The starting design was a 126-residue nanobody set against a chaperone DnaJ C-terminal domain-containing protein from flowering plants (Mesangiospermae), possibly just one domain of it. All structures and binding outcomes described here were predicted by computation, and none was measured.

Target: MAAPIERNLPCSLEDLYKGTTKKMKISREVTDATGRPSTTEEILTIDIKSGWKKGTKITFPEKGNEQRGIIPSDLVFIIDEKPHSVFKRDGNDLVVTQKISLVEALTGYTAQITTLDGRNLTVPINSIISPSYEEVIKGEGMPIPKEPSRKGNLRVKFNIKFPSKLTSEQKAGIKRYLT

Starting nanobody: QVQLVESGGGLVQAGGSLRLSCAASGRDFVIDIMGWFRQAPGKEREIVGAINLGDGSTYYADSVRGRVTISRDYAQNTVYLQMNSLKPEDTAVYYCAAIGISINISSFSPSNYSYWGQGTQVTVSS

This is the structural model for those sequences.
């Protein structure tokens, strides 16, 4: 009995958020009735469920190598997570970093965040935003596996961009109001 | 499902270089093998080289060995064919091709490839 054949299945965060169906065309060498090798094609279907994580395994029994007189090995797909341009995944949470100005950090900021399912979140932040501040939006993370009506959190982090230079008038103003 | 689009072909002088690109797109595709093939007028389609996207191993046909390099951009599902020291006999239509999930099959035979691009012309003048 041969060891399982393993393949990574790269999935976007959008796929893992919504769930999706992936169809895989499998080409394999088999031995025909005369003992000669031949090639077959088969389509396998994987139903990606909402909230699945990197490392989730999907096994197709006996769909691996086929050799005469040997039970075919299993074919195993292992979920892998593609990098996302906006979000990082942390377990059931999503993390997004917003680049803001120092003025916005001190005087107010409203984040606009497009969710993995395409909704727009408008997040007003009334606190002064320090470098370690995180705004937590409950229920806007990833679906929890096997409990997809429940979701983790969206954690909004901030990169504060300081001005590279200030005029004398600006420096005087800052000293006047912040001291 | 999987769409392959080649680019980068054109006219080049002998001894010159070209870089061909193959972008793969599709919502539900997995590709184990990407191959480059070429077909000169009146000849059969022949392999130029292939890359295994799982382990990064490459193969090059003897006729181009030492003159071509296949590389990939995993994040963008793009494979490149860098061709150097081009000769007039390299003139052909170049095709990108792909095998979905490959279980113990040859990457050298065109008949084992399930997905094909439309081709891009490379012409090497003397």
């Amino acid at each position: 009995m041969a060891a399982p054949i393993e393949r990574n299945l790269p999935c976007s965060l959008e796929d893992l958020y919504k769930g999706t169906t992936k169809k895989m065309k499998i080409s394999r060498e088999v031995t025909d009735a005369t003992g000669r090798p031949s090639t077959t094609e088969e389509i396998l279907t994987i139903d990606i469920k909402s909230g699945w994580k990197k490392g989730t395994k999907i096994t197709f029994p006996e769909k691996g190598n086929e050799q005469r007189g040997i039970i075919p090995s299993d074919l195993v797909f292992i979920i892998d997570e593609k990098p996302h341009s906006v979000f990082k995944r942390d377990g059931n949470d999503l993390v997004v970093t917003q680049k803001i100005s120092l003025v916005e950090a001190l005087t107010g900021y409203t984040a606009q965040i497009t969710t993995l399912d395409g909704r727009n979140l408008t997040v007003p932040i009334n606190s002064i935003i320090s470098p370690s501040y995180e705004e937590v939006i409950k229920g806007e993370g990833m679906p929890i596996p096997k409990e997809p009506s429940r979701k983790g959190n969206l954690r909004v982090k901030f990169n504060i961009k300081f001005p590279s230079k200030l005029t004398s008038e600006q420096k005087a103003g800052i000293k006047r109001y912040l001291t | 499902q999987v769409q392959l689009v080649e680019s980068g072909g054109g006219l080049v002088q002998a001894g010159g270089s070209l870089r061909l690109s193959c972008a793969a797109s599709g919502r539900d595709f997995v590709i184990d093998i990407m191959g480059w093939f070429r077909q000169a007028p009146g000849k059969e389609r022949e392999i130029v080289g292939a890359i295994n996207l799982g382990d990064g191993s490459t193969y090059y046909a003897d006729s181009v060995r030492g003159r071509v390099t296949i590389s990939r951009d995993y994040a963008q599902n793009t494979v490149y064919l860098q061709m150097n020291s081009l000769k007039p006999e390299d003139t052909a239509v170049y095709y990108c091709a792909a095998i979905g999930i490959s279980i113990n099959i040859s990457s050298f035979s065109p008949s084992n490839y399930s997905y094909w691009g439309q081709g891009t012309q490379v012409t090497v003048s003397s």

Residues are numbered sequentially along each chain, not by an antibody scheme. The nanobody's CDR3 lay alongside a target strand, with I101 and I103 hydrogen bonding to the backbone of the target's K25, S27 and E29. In CDR1, V30 rested against the target's L9 and M24, and D32 formed a salt bridge with its R7. Each round edited the best design so far, called the parent sequence.

## Round 1: G100L

G100L put a branched side chain on a CDR3 glycine that had only grazed the target's K25. The variant scored below the parent sequence and was dropped. It could not be placed on the target with confidence, so the cause was uncertain. Glycine takes little room and allows unusual backbone angles, and the loop may have needed either property.

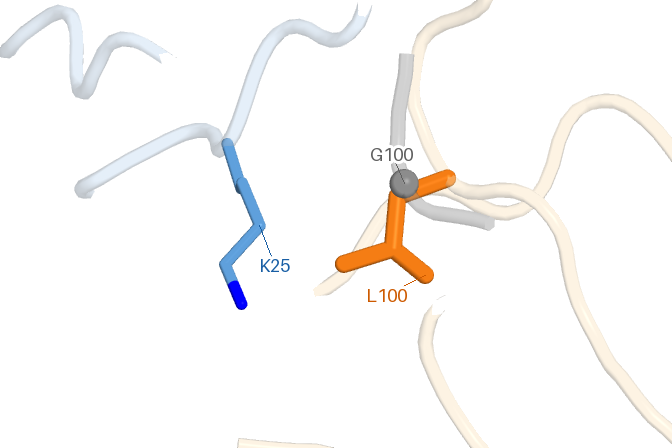
G100L beside the target's K25, with the old residue in gray, the new side chain in orange and target residues in blue. Only one of the repeated predictions is pictured each time, with dashes for its possible hydrogen bonds; the text counts only contacts that most of the models share.

## Round 2: I103S

I103S replaced a CDR3 isoleucine that nestled among the target's I26, R28, G64, N65 and L75 while its backbone bonded to S27 and E29. The design was predicted to bind more weakly, and isoleucine stayed. No reliable binding geometry emerged. Serine can make the same backbone bonds, so the likely loss was the nonpolar bulk that had filled this site.

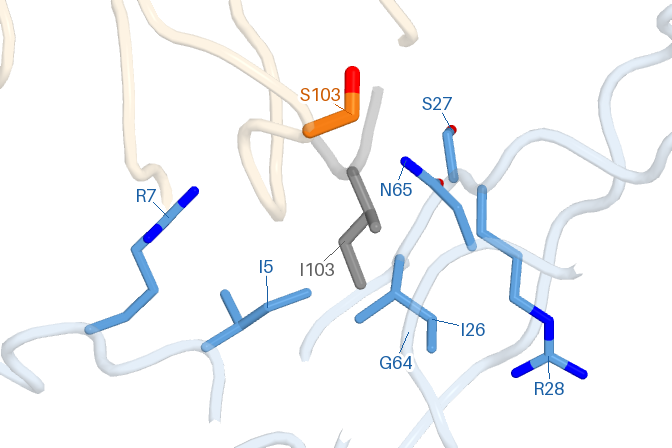
I103S with the target's I5, R7, I26, S27, R28, G64 and N65.

## Round 3: I105W

Further along CDR3, I105 lay across the target's S27, R28 and E29. I105W came out behind in the prediction and was discarded. The complex had no dependable arrangement from which to read new contacts. A broad, rigid indole may have been hard to fit where the compact isoleucine had sat against the strand.

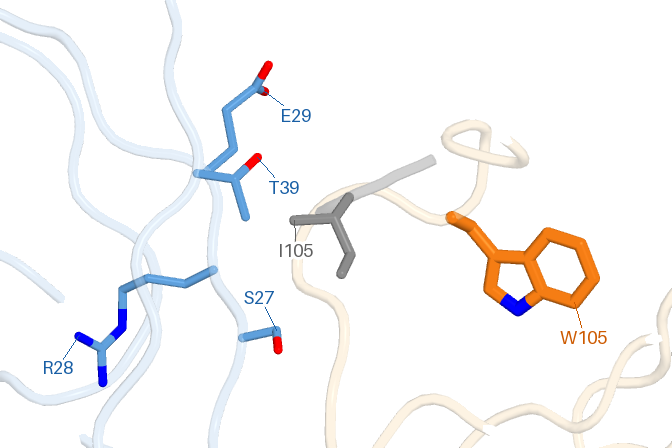
I105W laid onto the earlier design's pose, with the target's S27, R28, E29 and T39.

## Round 4: I101R

I101R introduced a charge where the binder's isoleucine had touched the target's M24, I26 and F77 and made backbone bonds to K25 and S27. The variant scored far below the parent sequence and was rejected. Its position on the target was left unresolved. Arginine probably suited this patch poorly, being longer than isoleucine and costly to strip of water among nonpolar neighbors.

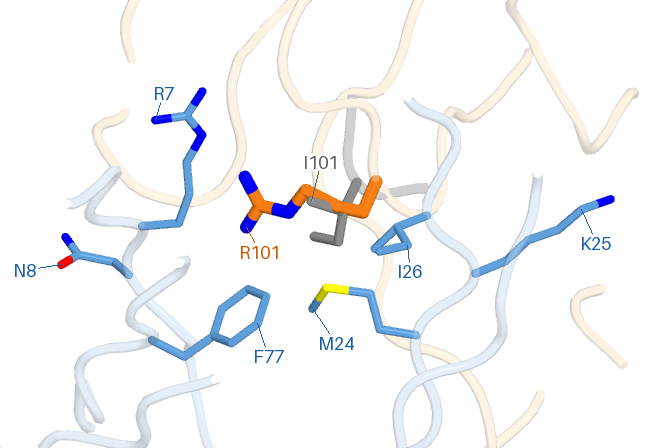
I101R with the target's R7, N8, M24, K25, I26 and F77.

## Round 5: S109R

S109R changed a CDR3 serine that had no consistent contact with the target. The design was predicted to bind more tightly and became the parent sequence. The new arginine reached the target's E29 and formed a salt bridge. That pairing may have contributed, although exposed salt bridges are often fleeting, and this one did not establish that charge caused the gain.

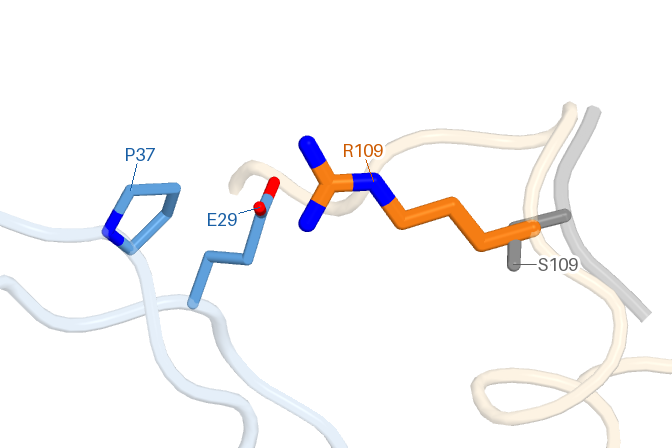
S109R with the target's E29 and P37.

## Round 6: D32E

D32E added one methylene to the CDR1 acid paired with the target's R7. It came out ahead in the prediction and was carried forward with R109.

The salt bridge survived, and nearby CDR1 contacts rearranged. The binder's D28 gained a backbone hydrogen bond to the target's K23, F29 settled against K23, and V30 against K22. D28 also lost both a salt bridge with K22 and an unfavorable approach to the target's acidic D15. The longer glutamate plausibly held R7 while letting the loop sit more comfortably.

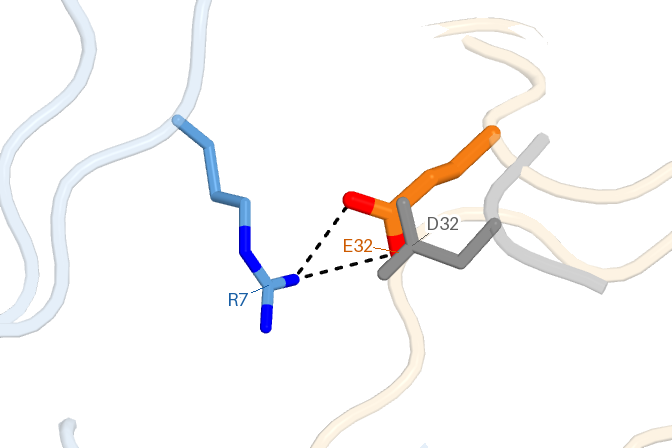
D32E with the target's R7.

## Round 7: E32Y

E32Y exchanged that glutamate, and its salt bridge to the target's R7, for an aromatic ring. The variant was predicted to bind more weakly, so E32 remained. Tyrosine still leaned against R7 but offered no negative charge. Since both acids had formed the bridge, charge pairing seemed to matter more here than contact alone.

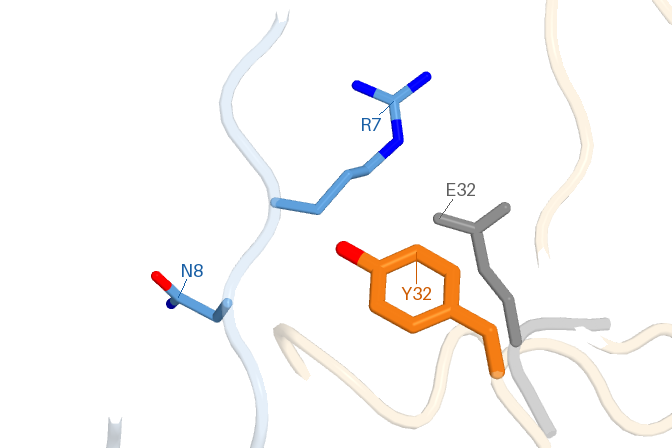
E32Y with the target's R7 and N8.

## Round 8: I99M

I99M altered a CDR3 residue that only brushed the target's S27. The design scored above the parent sequence and took its place, now carrying E32, M99 and R109.

Methionine made no lasting target contact. Elsewhere, the binder's G54 gained a hydrogen bond through its backbone to the target's N8, while the bonds from binder D28 to target K23 and binder S114 to target E41 disappeared. These contacts did not clearly explain the gain. The flexible, unbranched side chain may have changed how the nanobody's loops settled.

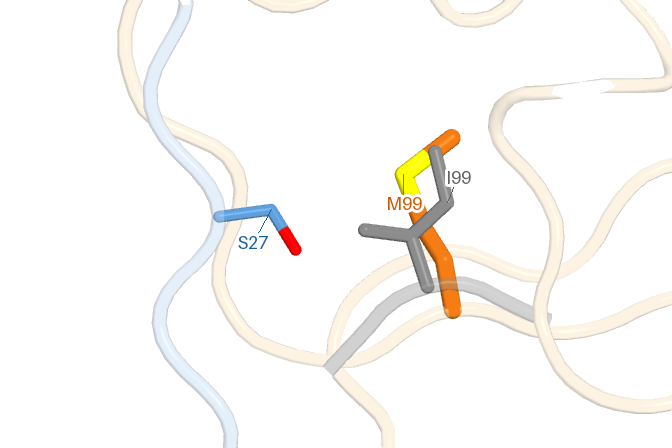
I99M with the target's S27.

## Round 9: V30I

V30I enlarged a CDR1 valine that touched the target's L9, K22 and M24 and shared a backbone bond with K23. It scored about level with the parent sequence and was not kept. Isoleucine preserved all those contacts, while the binder's R27 and D28 gained hydrogen bonds to the target's K22 and K23, respectively. The site apparently accepted either branched residue without rewarding the extra carbon.

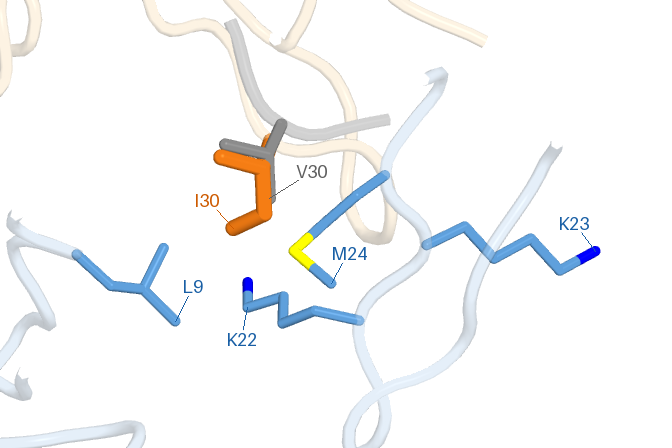
V30I with the target's L9, K22, K23 and M24.

## Round 10: D28S

D28S removed the charge from a CDR1 residue that by now only skimmed the target's K23. Predicted binding was essentially unchanged, and D28 stayed. Serine was just as marginal, although the neighboring F29 picked up contact with the target's K25. With its earlier salt bridge already gone, the aspartate probably had little left to contribute.

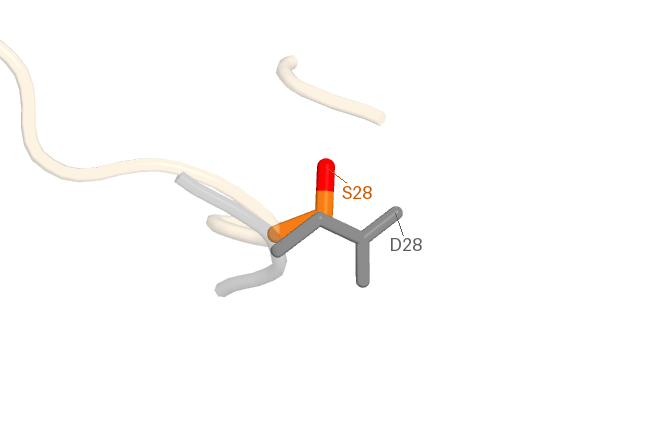
D28S, with no target residue close enough to be drawn.

## Round 11: S102A

S102A took the hydroxyl off a CDR3 serine whose backbone hydrogen bonded to the target's R7. The variant came out roughly even in the prediction and was not adopted. Alanine kept that bond, and new hydrogen bonds joined binder D28 to target K23 and binder Y74 to target D80. The hydroxyl appeared dispensable, as expected for a contact made by the main chain.

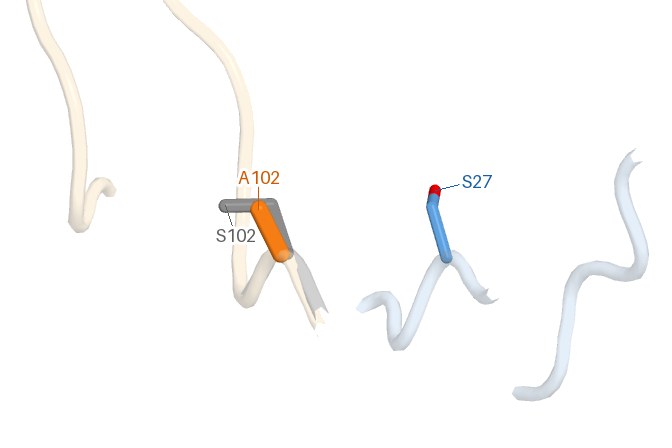
S102A with the target's S27.

## Round 12: I101W

I101W placed a large aromatic residue at the binder position that met the target's M24, I26 and F77 and bonded to the K25 and S27 backbone. The design was predicted to bind far more weakly, and I101 was retained.

Tryptophan kept those contacts and also reached the target's R7. However, the binder's I103 lost touch with the target's I26 and L75, and E32 no longer lay snugly against R7. The ring probably crowded its neighbors out of place. Together with the arginine result, this suggested a site that needed modest size as well as nonpolar character.

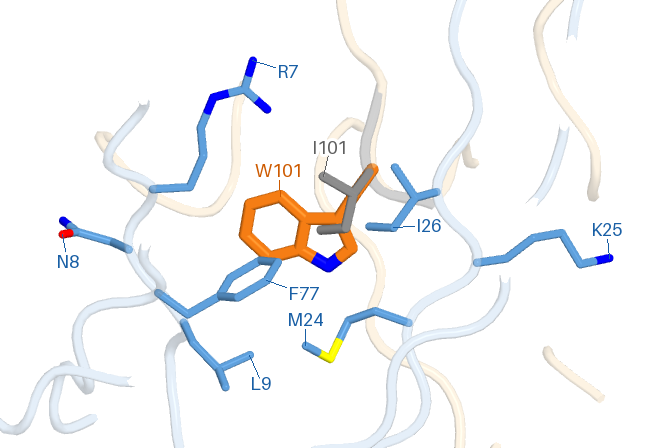
I101W with the target's R7, N8, L9, M24, K25, I26 and F77.

## Round 13: R109T

R109T replaced the arginine introduced earlier, which in the current parent sequence no longer held any steady target contact. The two designs scored about the same, and R109 stayed. Threonine made no regular contact either. Whatever had favored arginine over serine, a salt bridge to the target's E29 did not appear necessary in this later background.

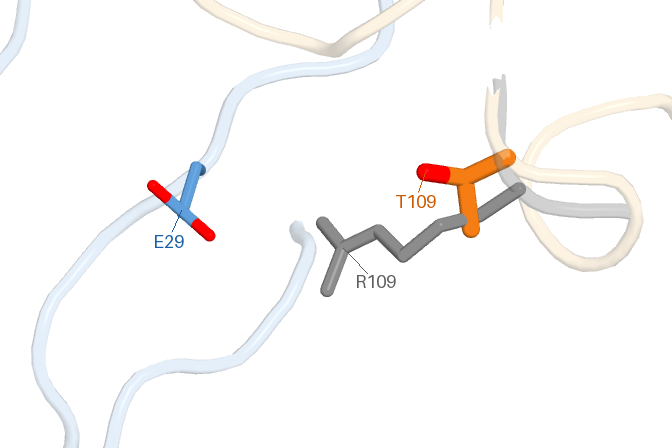
R109T with the target's E29.

## Round 14: N104D

The binder's N104 had begun with a hydrogen bond to the target's E29 but now made only glancing contact with E29 and N65. N104D left predicted binding about where it was and was not taken forward. Aspartate lightly touched the same residues and the target's Q67. Its similar shape and polarity probably sufficed, with no evident penalty from the nearby acid.

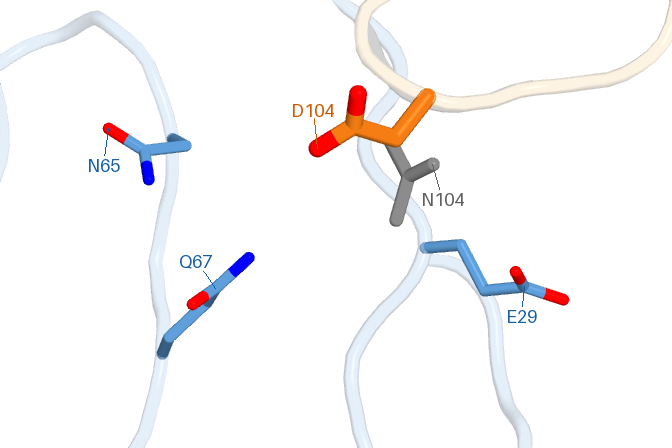
N104D with the target's E29, N65 and Q67.

## Round 15: N104L

N104L made the same binder position, at the fringe of the target's E29 and N65, nonpolar. It came out far behind in the prediction and was set aside.

Leucine pressed against N65, and the binder's F29 gained contacts with the target's M24 and K25. But binder I103 lost its backbone bond to E29, G54 lost its bond to N8, and E32 lost its close packing with R7. Leucine may have shifted the loop and disturbed the strand pairing, which the two small polar residues had allowed.

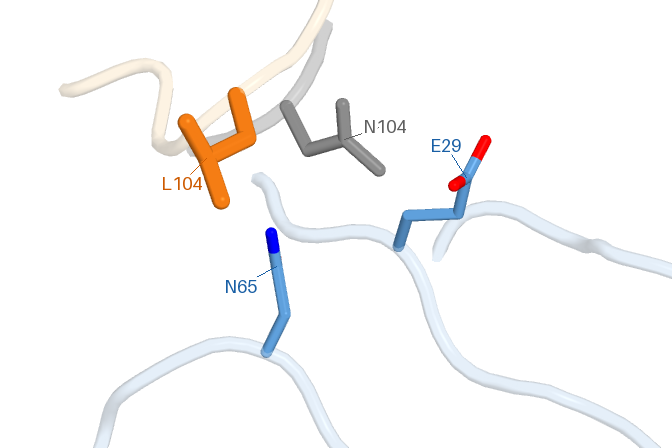
N104L with the target's E29 and N65.

## The final design

The best design overall came from round 8 and carried D32E+I99M+S109R. It scored far above the starting nanobody, although its modelled interface was only moderately confident.

Final nanobody: QVQLVESGGGLVQAGGSLRLSCAASGRDFVIEIMGWFRQAPGKEREIVGAINLGDGSTYYADSVRGRVTISRDYAQNTVYLQMNSLKPEDTAVYYCAAMGISINISSFRPSNYSYWGQGTQVTVSS

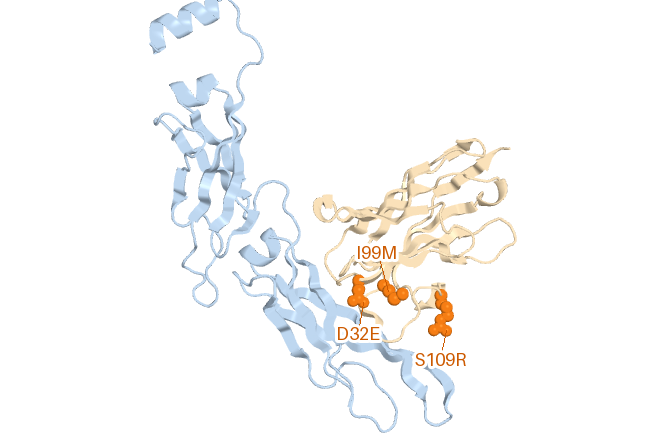
The whole final complex, with the target in pale blue, the binder in pale orange and the side chains that differ from the start as orange spheres.

The predictions favored a CDR3 paired by its backbone with the target's K25, S27 and E29, and compact nonpolar side chains at binder positions 101, 103 and 105. I101 covered the target's M24, I26 and F77, I103 filled the site around I26 and L75, and I105 lay over the strand. In CDR1, they favored valine or isoleucine at 30 against the target's L9 and M24, and an acid at 32 facing R7, preferably glutamate.

Away from these anchors, the modelled preferences were methionine at binder position 99, glycine at 100 and a small polar residue at 104. Arginine at 109 beat serine but was later matched by threonine, and positions 28 and 102 tolerated the small replacements tried. The predictions argued against charge at 101, tryptophan at 101 or 105, serine at 103, tyrosine at 32, and leucine at 100 or 104.